Side-chain swaps in a minibinder against a MOSC domain-containing protein

The target was a MOSC domain-containing protein from Alphaproteobacteria.

Target sequence: MRVERITRYPVKGLTGELMDVVDIAAGDGLPHDRRFAFAQGDSPFDPAAPAWMQKRHFACLMANAGIAAIRSAYDPVTGMLLLMAPGFPHLAVDLALPGDRDRAAAWMTAYLGPEARGSLRLAEAPGHAFTDIAAKAVSIIGLSSVKALSEKVGMELDPVRFRANILFSGAAPFAELGWVGREFLVGGTRMKIFKRTQRCPATEVNPETAERDAKPQKWLRDHYGHADMGVYAEVLEGGRIAVGDAMEPVQAELLG

Starting binder: MKLFEYLIELLKEFGKDHGLSDEVEKIIKKFEKKYKKAKNSKEIKEAFLELYDFFEELIKKNQ

A model of the two together, with the target as the first chain:
């Protein structure tokens, strides 16, 4: 098995950043993964006392398909965020500056239009990630699993719909769903698979067109009896992962 | 580096679409020189913002 793609998503629901290599610490997800989110005006999120909250408290693909049309890029070295969308003014902001965070939030409020609940706020807190589950994890999907679903329904599904951190090759379709409780060497890291990733209506959104043109949650349920695509892993020992690295189960030497 | 790649791609597309490829190439070369000389994140940010401001001004002039 081999790592084929590494992606982080600096802003919840927005454009992923492809990475050739990443250094991951034990107990963490990818650096800057879901570091920011645009909180709805009625969200109780408090950066001074951060707690995990359901995605309805933020701009998200499940509720706001149109954000898939946003192209964004975040640079942690400079703190700059670029926001672009068809027919909408471009915005470049320095997220280290409170006033520029307000400009980004105002931009997103205007972009969401009727879908905005009050004025949005750009949310971030030290050590907090705006993930779909309350644990800091690496999301992992086998490319053969996406291919199998695509073939089953007669539609090519872009793996980007599922917003995984790692896409890997070399396993049978859905093999990773059986790995819960097992440990893997992933490049220079050691990880433990701890949960299947249950999919939601966010996966209906086409990452190129922003249209809800598919029903992956329904199709998984109809054809496989579950709505899972991929798994979450906890990083037990940190290290470097690069595209092309091996992915191998940790073998028990006592079997001999 | 992804941020700069996005902006450079937009500039090239804009230049191609509006017959400004030579002007855009000149500015990209100026930016690449400044970026290469940058010694810290502040200077990198300044280079990016200069390029971004130029792009926005170019759009305004050709609306």
């Amino acid at each position: 098995m081999r790592v084929e793609r590494i992606t982080r998503y600096p802003v919840k629901g927005l454009t992923g950043e492809l990475m050739d290599v990443v250094d991951i610490a034990a107990g963490d997800g990818l650096p800057h993964d879901r570091r920011f989110a645009f909180a709805q005006g009625d969200s109780p999120f408090d950066p001074a006392a951060p707690a995990w909250m359901q995605k309805r408290h933020f701009a998200c693909l499940m509720a706001n398909a149109g954000i898939a049309a946003i192209r964004s890029a975040y640079d942690p070295v400079t703190g700059m965020l670029l926001l672009m969308a068809p027919g909408f003014p471009h915005l470049a902001v320095d997220l280290a500056l409170p006033g520029d965070r307000d400009r980004a939030a105002a931009w997103m409020t205007a972009y969401l239009g009727p879908e905005a609940r009050g004025s949005l706020r750009l949310a971030e807190a030290p050590g907090h990630a705006f993930t779909d589950i309350a644990a800091k994890a690496v999301s992992i999907i086998g490319l053969s699993s996406v291919k199998a679903l695509s073939e089953k329904v007669g539609m090519e599904l872009d793996p980007v719909r599922f917003r995984a951190n790692i896409l890997f090759s070399g396993a049978a379709p859905f093999a990773e769903l059986g790995w819960v409780g097992r440990e893997f060497l992933v490049g220079g890291t050691r990880m433990k698979i701890f949960k299947r990733t249950q999919r939601c209506p966010a996966t209906e959104v086409n990452p190129e067109t922003a249209e809800r043109d598919a029903k992956p949650q329904k199709w998984l349920r109809d054809h496989y009896g579950h709505a899972d695509m991929g798994v979450y892993a906890e990083v037990l020992e940190g290290g470097r992962i690069a595209v092309g690295d091996a992915m191998e189960p940790v073998q028990a030497e006592l079997l001999g | 580096m992804k941020l700069f790649e996005y902006l450079i791609e937009l500039l090239k597309e804009f230049g191609k679409d509006h017959g400004l490829s030579d002007e855009v190439e000149k500015i990209i070369k100026k930016f690449e020189k400044k970026y290469k000389k940058a010694k810290n994140s502040k200077e990198i940010k300044e280079a990016f913002l200069e390029l971004y401001d130029f792009f926005e001004e170019l759009i305004k002039k050709n609306q």

All structures and effects described here were computed, and none was measured by experiment.

The first trial paired L3I with Y52F. On this prediction, the two swaps would make binding stronger than in the starting design. In the binder's first helix, Ile3 kept the old leucine's contacts with the target's Ala73, Asp75, Met80 and Leu82, and added Leu81. In the third helix, Phe52 gave up the tyrosine's hydrogen bond to the backbone of target His90, but stayed against Leu82, His90 and Ala92 and reached Leu91. Elsewhere, binder Leu10 and Glu13 met target Arg71 and binder Phe48 met Leu82, while binder Phe55 left His90. Closer nonpolar packing may have outweighed the lost bond, though neither swap could be credited alone. Both were carried forward.

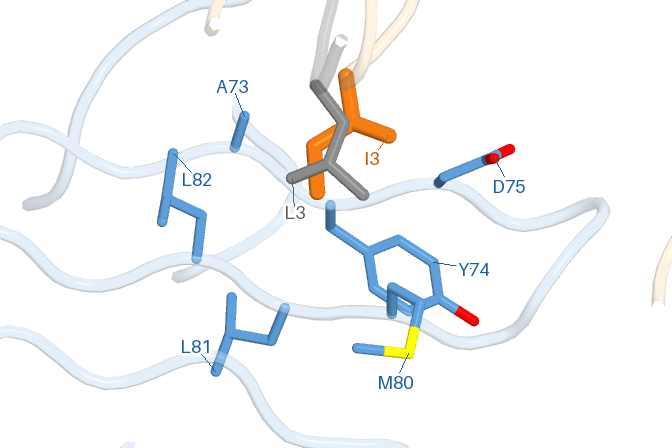
L3I beside target Ala73, Asp75, Met80, Leu81 and Leu82, with the old side chain in gray, the new one in orange and target residues in blue. Here and below, any dashes link polar atoms that lie close in one sampled model; some don't hold up in repeat predictions, and the text doesn't count them.

Next, Y6L was set against the running best, and the predicted binding advantage went to the variant. Tyr6, in the first helix, had lain against target Arg71, Ala73 and Leu82. Leucine kept Arg71 and Leu82 and traded Ala73 for Ser72, while binder Glu9 formed a salt bridge with Arg71. The smaller side chain perhaps let the helix settle more comfortably against the target's strands. The swap was kept.

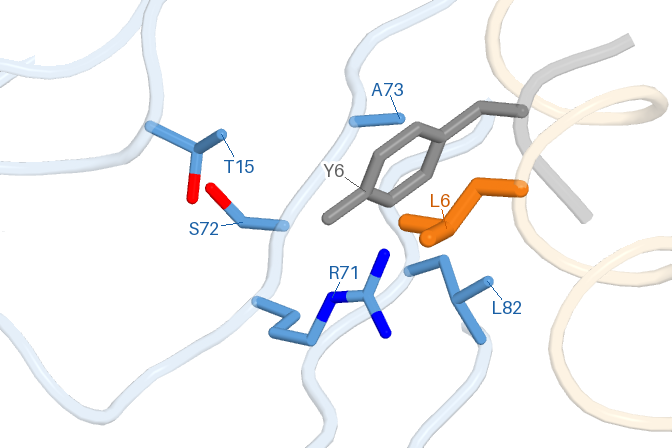
Y6L with target Arg71, Ser72, Ala73 and Leu82.

The third trial looked at K45Y, and the predicted call was greatly reduced binding. Lys45, in the third helix, had laid its chain along target Thr78 and Met80 and formed a salt bridge with Asp94. Tyrosine instead hydrogen-bonded to Asp75 and touched Met80 and Leu82, with the binder in a different pose. A neutral ring cannot replace a charge pair, which suggested that the lysine helped fix the binder's position. Lys45 stayed.

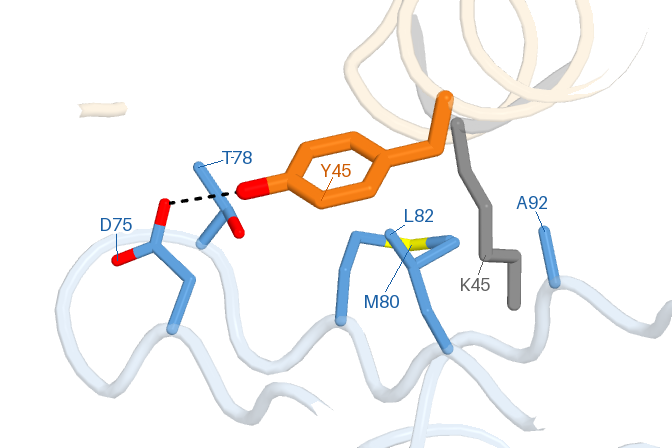
K45Y with target Asp75, Thr78, Met80, Leu82 and Ala92, the old binder overlaid on the new pose.

As for K2R, the variant was predicted to bind about as tightly as the running best. Lys2, near the start of the first helix, had touched target Glu17 and hydrogen-bonded to the backbone of Leu18. Arginine kept only the Glu17 contact. Either positive side chain seemed adequate beside this acidic residue, and the swap was not adopted.

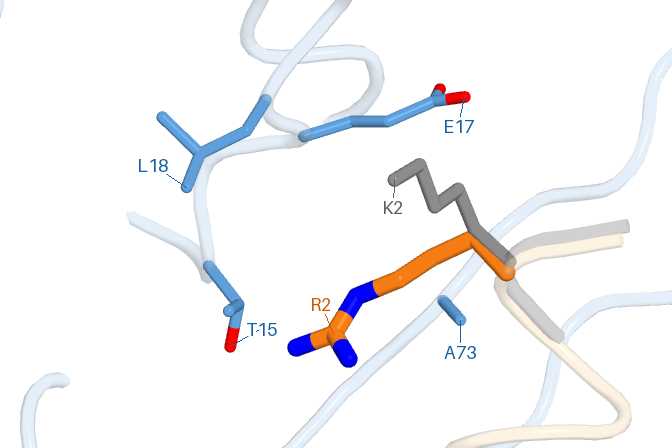
K2R near target Thr15, Glu17, Leu18 and Ala73.

In terms of predicted binding, E56M was neither a gain nor a loss. Glu56, late in the third helix, had touched and hydrogen-bonded to target His90. Methionine kept the touch without the bond, and binder Phe55 lost contact with target Met84. The hydrogen bond was apparently worth little, perhaps because water competes well at the edge of an interface. Glu56 was retained.

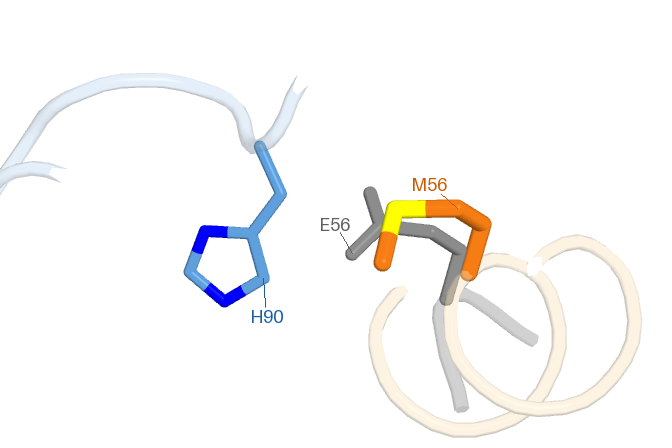
E56M next to target His90.

With I8V and A47V in place, predicted binding was stronger than for the running best. Neither position, in the first and third helices respectively, made steady contact with the target before or after, and binder Phe55 lost its contact with target Met84. The contacts did not explain the gain, although a change in the binder's own packing was possible. Both swaps were carried forward.

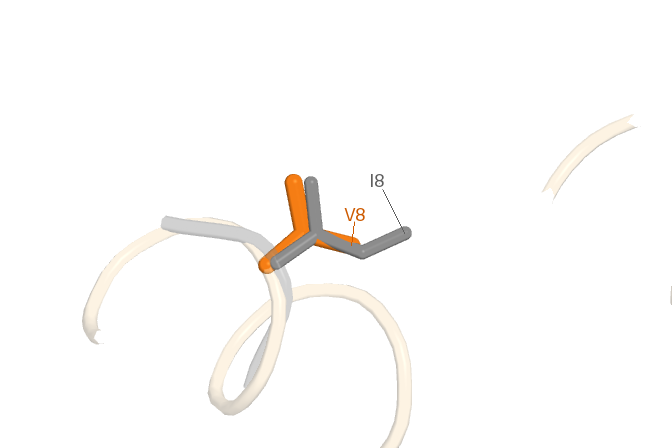
I8V, with no target residue near enough to be drawn.

The seventh trial combined S41R and F52H, which on this prediction would make binding much weaker. Arg41, in the third helix, touched target Val77 as serine had, and added a hydrogen bond to its backbone. His52 kept His90 and Ala92 but lost Leu82 and Leu91. Binder Phe48 also left Leu82, while binder Leu7 gained it. A smaller, more polar ring facing leucines was a plausible cause, but the arginine could not be ruled out. Both swaps were dropped.

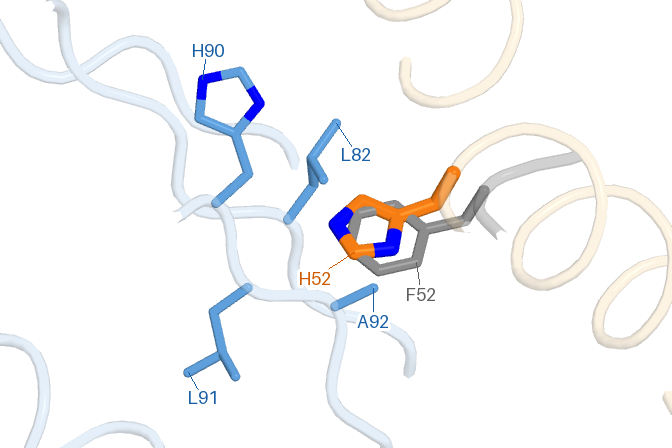
F52H with target Leu82, His90, Leu91 and Ala92.

E56M was then compared with the updated running best, and predicted binding came out as a tie. Methionine again rested on target His90 without the glutamate's hydrogen bond, supporting the idea that this bond was dispensable. The running best was unchanged.

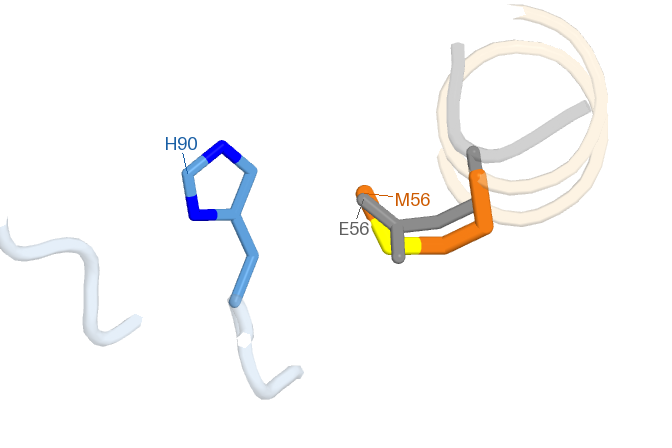
E56M alongside target His90.

The ninth trial examined L7V with F48R, and the prediction was reduced binding. Position 7 went from grazing target Leu82 to grazing Ala73. Phe48 had covered target Met80, Leu82 and Ala92, whereas arginine turned to Thr78 and Asp75, forming a salt bridge with the latter. The pose shifted and other contacts were rearranged, with binder Ile3 losing Met80. The new charge pair probably could not repay the lost hydrophobic cover, though the valine may have contributed. Neither swap was kept.

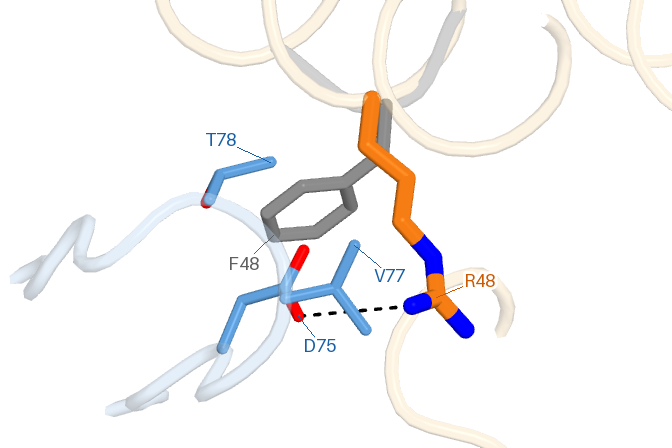
F48R with target Asp75, Val77 and Thr78, the old binder superimposed on the new pose.

In the case of L10G, the binder was predicted to hold the target more tightly. Leu10, in the first helix, had rested on target Arg71 and Met84, and glycine only brushed Met84. Binder Leu7 now lay against Leu82, while binder Met1 left Asp75 and binder Glu56 lost its hydrogen bond to His90. Removing bulk may have let Leu7 move in, but the contacts explained the gain poorly, and glycine usually destabilizes a helix. The swap joined the running best.

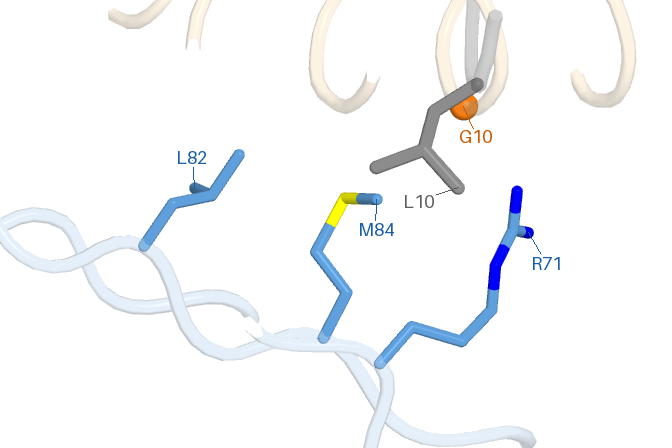
L10G near target Arg71, Leu82 and Met84.

K2R was tried again, and in terms of predicted binding it was neither a step forward nor a step back. Lys2 now only skimmed target Ala73, while arginine formed a salt bridge with Glu17 and a hydrogen bond to the backbone of Leu18. These polar contacts were probably too exposed to add much. Lys2 remained.

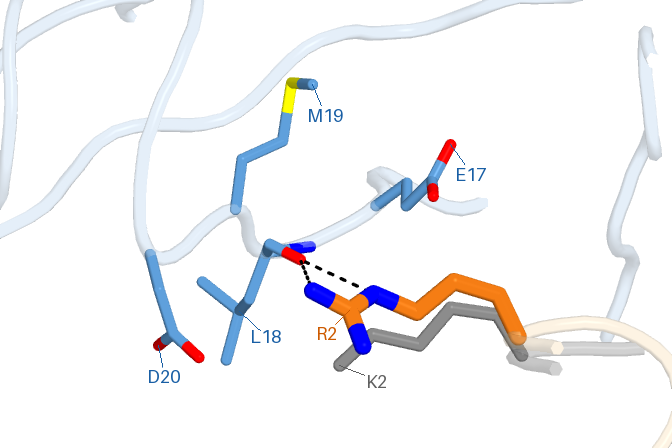
K2R near target Glu17, Leu18, Met19 and Asp20.

With S41A and E56M in place, binding was expected to be about the same as for the running best. Alanine touched target Val77 just as serine had, and methionine made fuller contact with His90 than the glutamate. Neither position appeared to need its polar group, and neither swap was taken up.

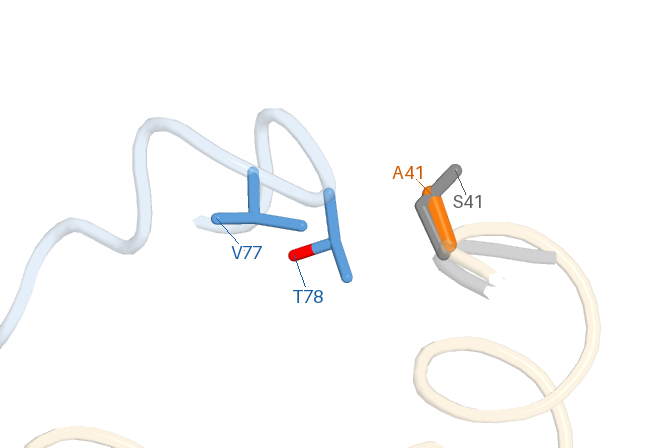
S41A beside target Val77 and Thr78.

The next trial introduced E13P and I59F, which on this prediction would weaken binding. Pro13 lost the glutamate's salt bridge with target Arg71, and Phe59, late in the third helix, leaned on His90, which isoleucine had only grazed. The binder's first two residues gained polar contacts and its Ser41 reached Thr78, but Ile3 left target Leu81 and Phe48 left Leu82 and Ala92. Proline may have distorted the first helix, although the effects of the two swaps could not be separated. Both were discarded.

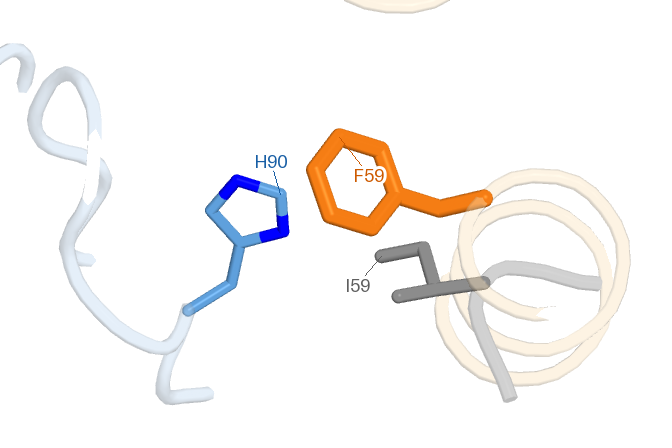
I59F next to target His90.

When L7F and F55Y were set against the running best, the predicted advantage lay with the running best. Phe7 touched target Leu82 as leucine had, and Tyr55 stayed on His90 and added a hydrogen bond to its backbone. However, binder Phe48 and Phe52 both lost Leu82. The added bulk, possibly at position 7, may have crowded them away. Neither swap was retained.

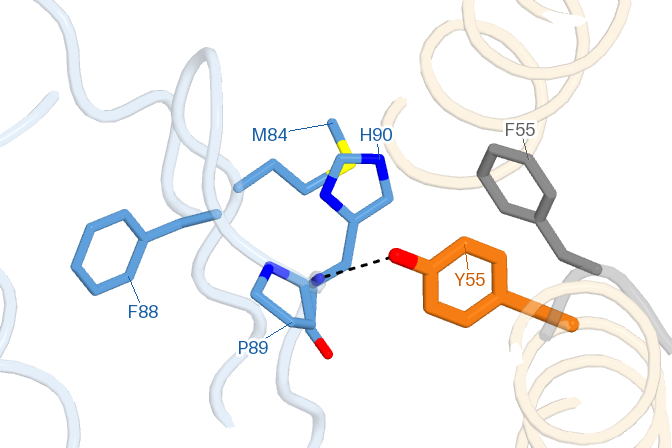
F55Y with target Met84, Phe88, Pro89 and His90.

For E9A, the predicted call was essentially no change in binding. Glu9 had formed a salt bridge with target Arg71, which alanine scarcely reached. Binder Glu13 also paired with that arginine and may have made Glu9 redundant. The swap was not adopted.

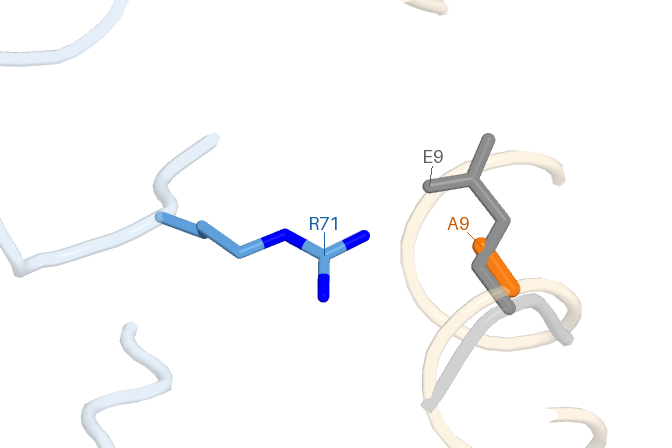
E9A beside target Arg71.

The best design overall was the one from the tenth trial, carrying L3I, Y6L, I8V, L10G, A47V and Y52F. It was predicted to bind far better than the start, with a confidently modelled interface.

Final binder: MKIFELLVEGLKEFGKDHGLSDEVEKIIKKFEKKYKKAKNSKEIKEVFLELFDFFEELIKKNQ

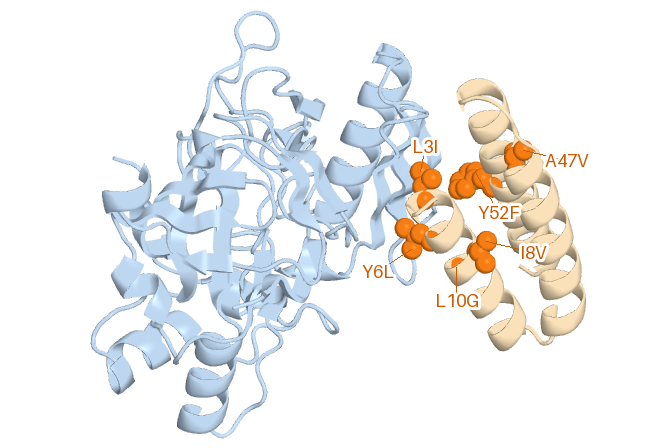
The whole final complex, with the target in pale blue, the binder in pale orange and side chains that differ from the start as orange spheres.

The predictions favored nonpolar cover over the target's strands, centered on Met80 and Leu82. The binder supplied it through aliphatic Ile3, Leu6 and Leu7 in the first helix and aromatic Phe48 and Phe52 in the third, with Leu49 on Met80 and Phe55 on His90. They also favored Lys45 paired with target Asp94, and a very small residue at position 10. Glutamates faced target Arg71, though Glu9 was dispensable, and positions 2, 41 and 56 tolerated some change.

The changes to avoid were tyrosine at 45 and, less certainly because they came in pairs, arginine at 48, histidine at 52, proline at 13 and extra bulk at 7. In these predictions, a new hydrogen bond or salt bridge did not make up for disturbed packing around the target's Leu82.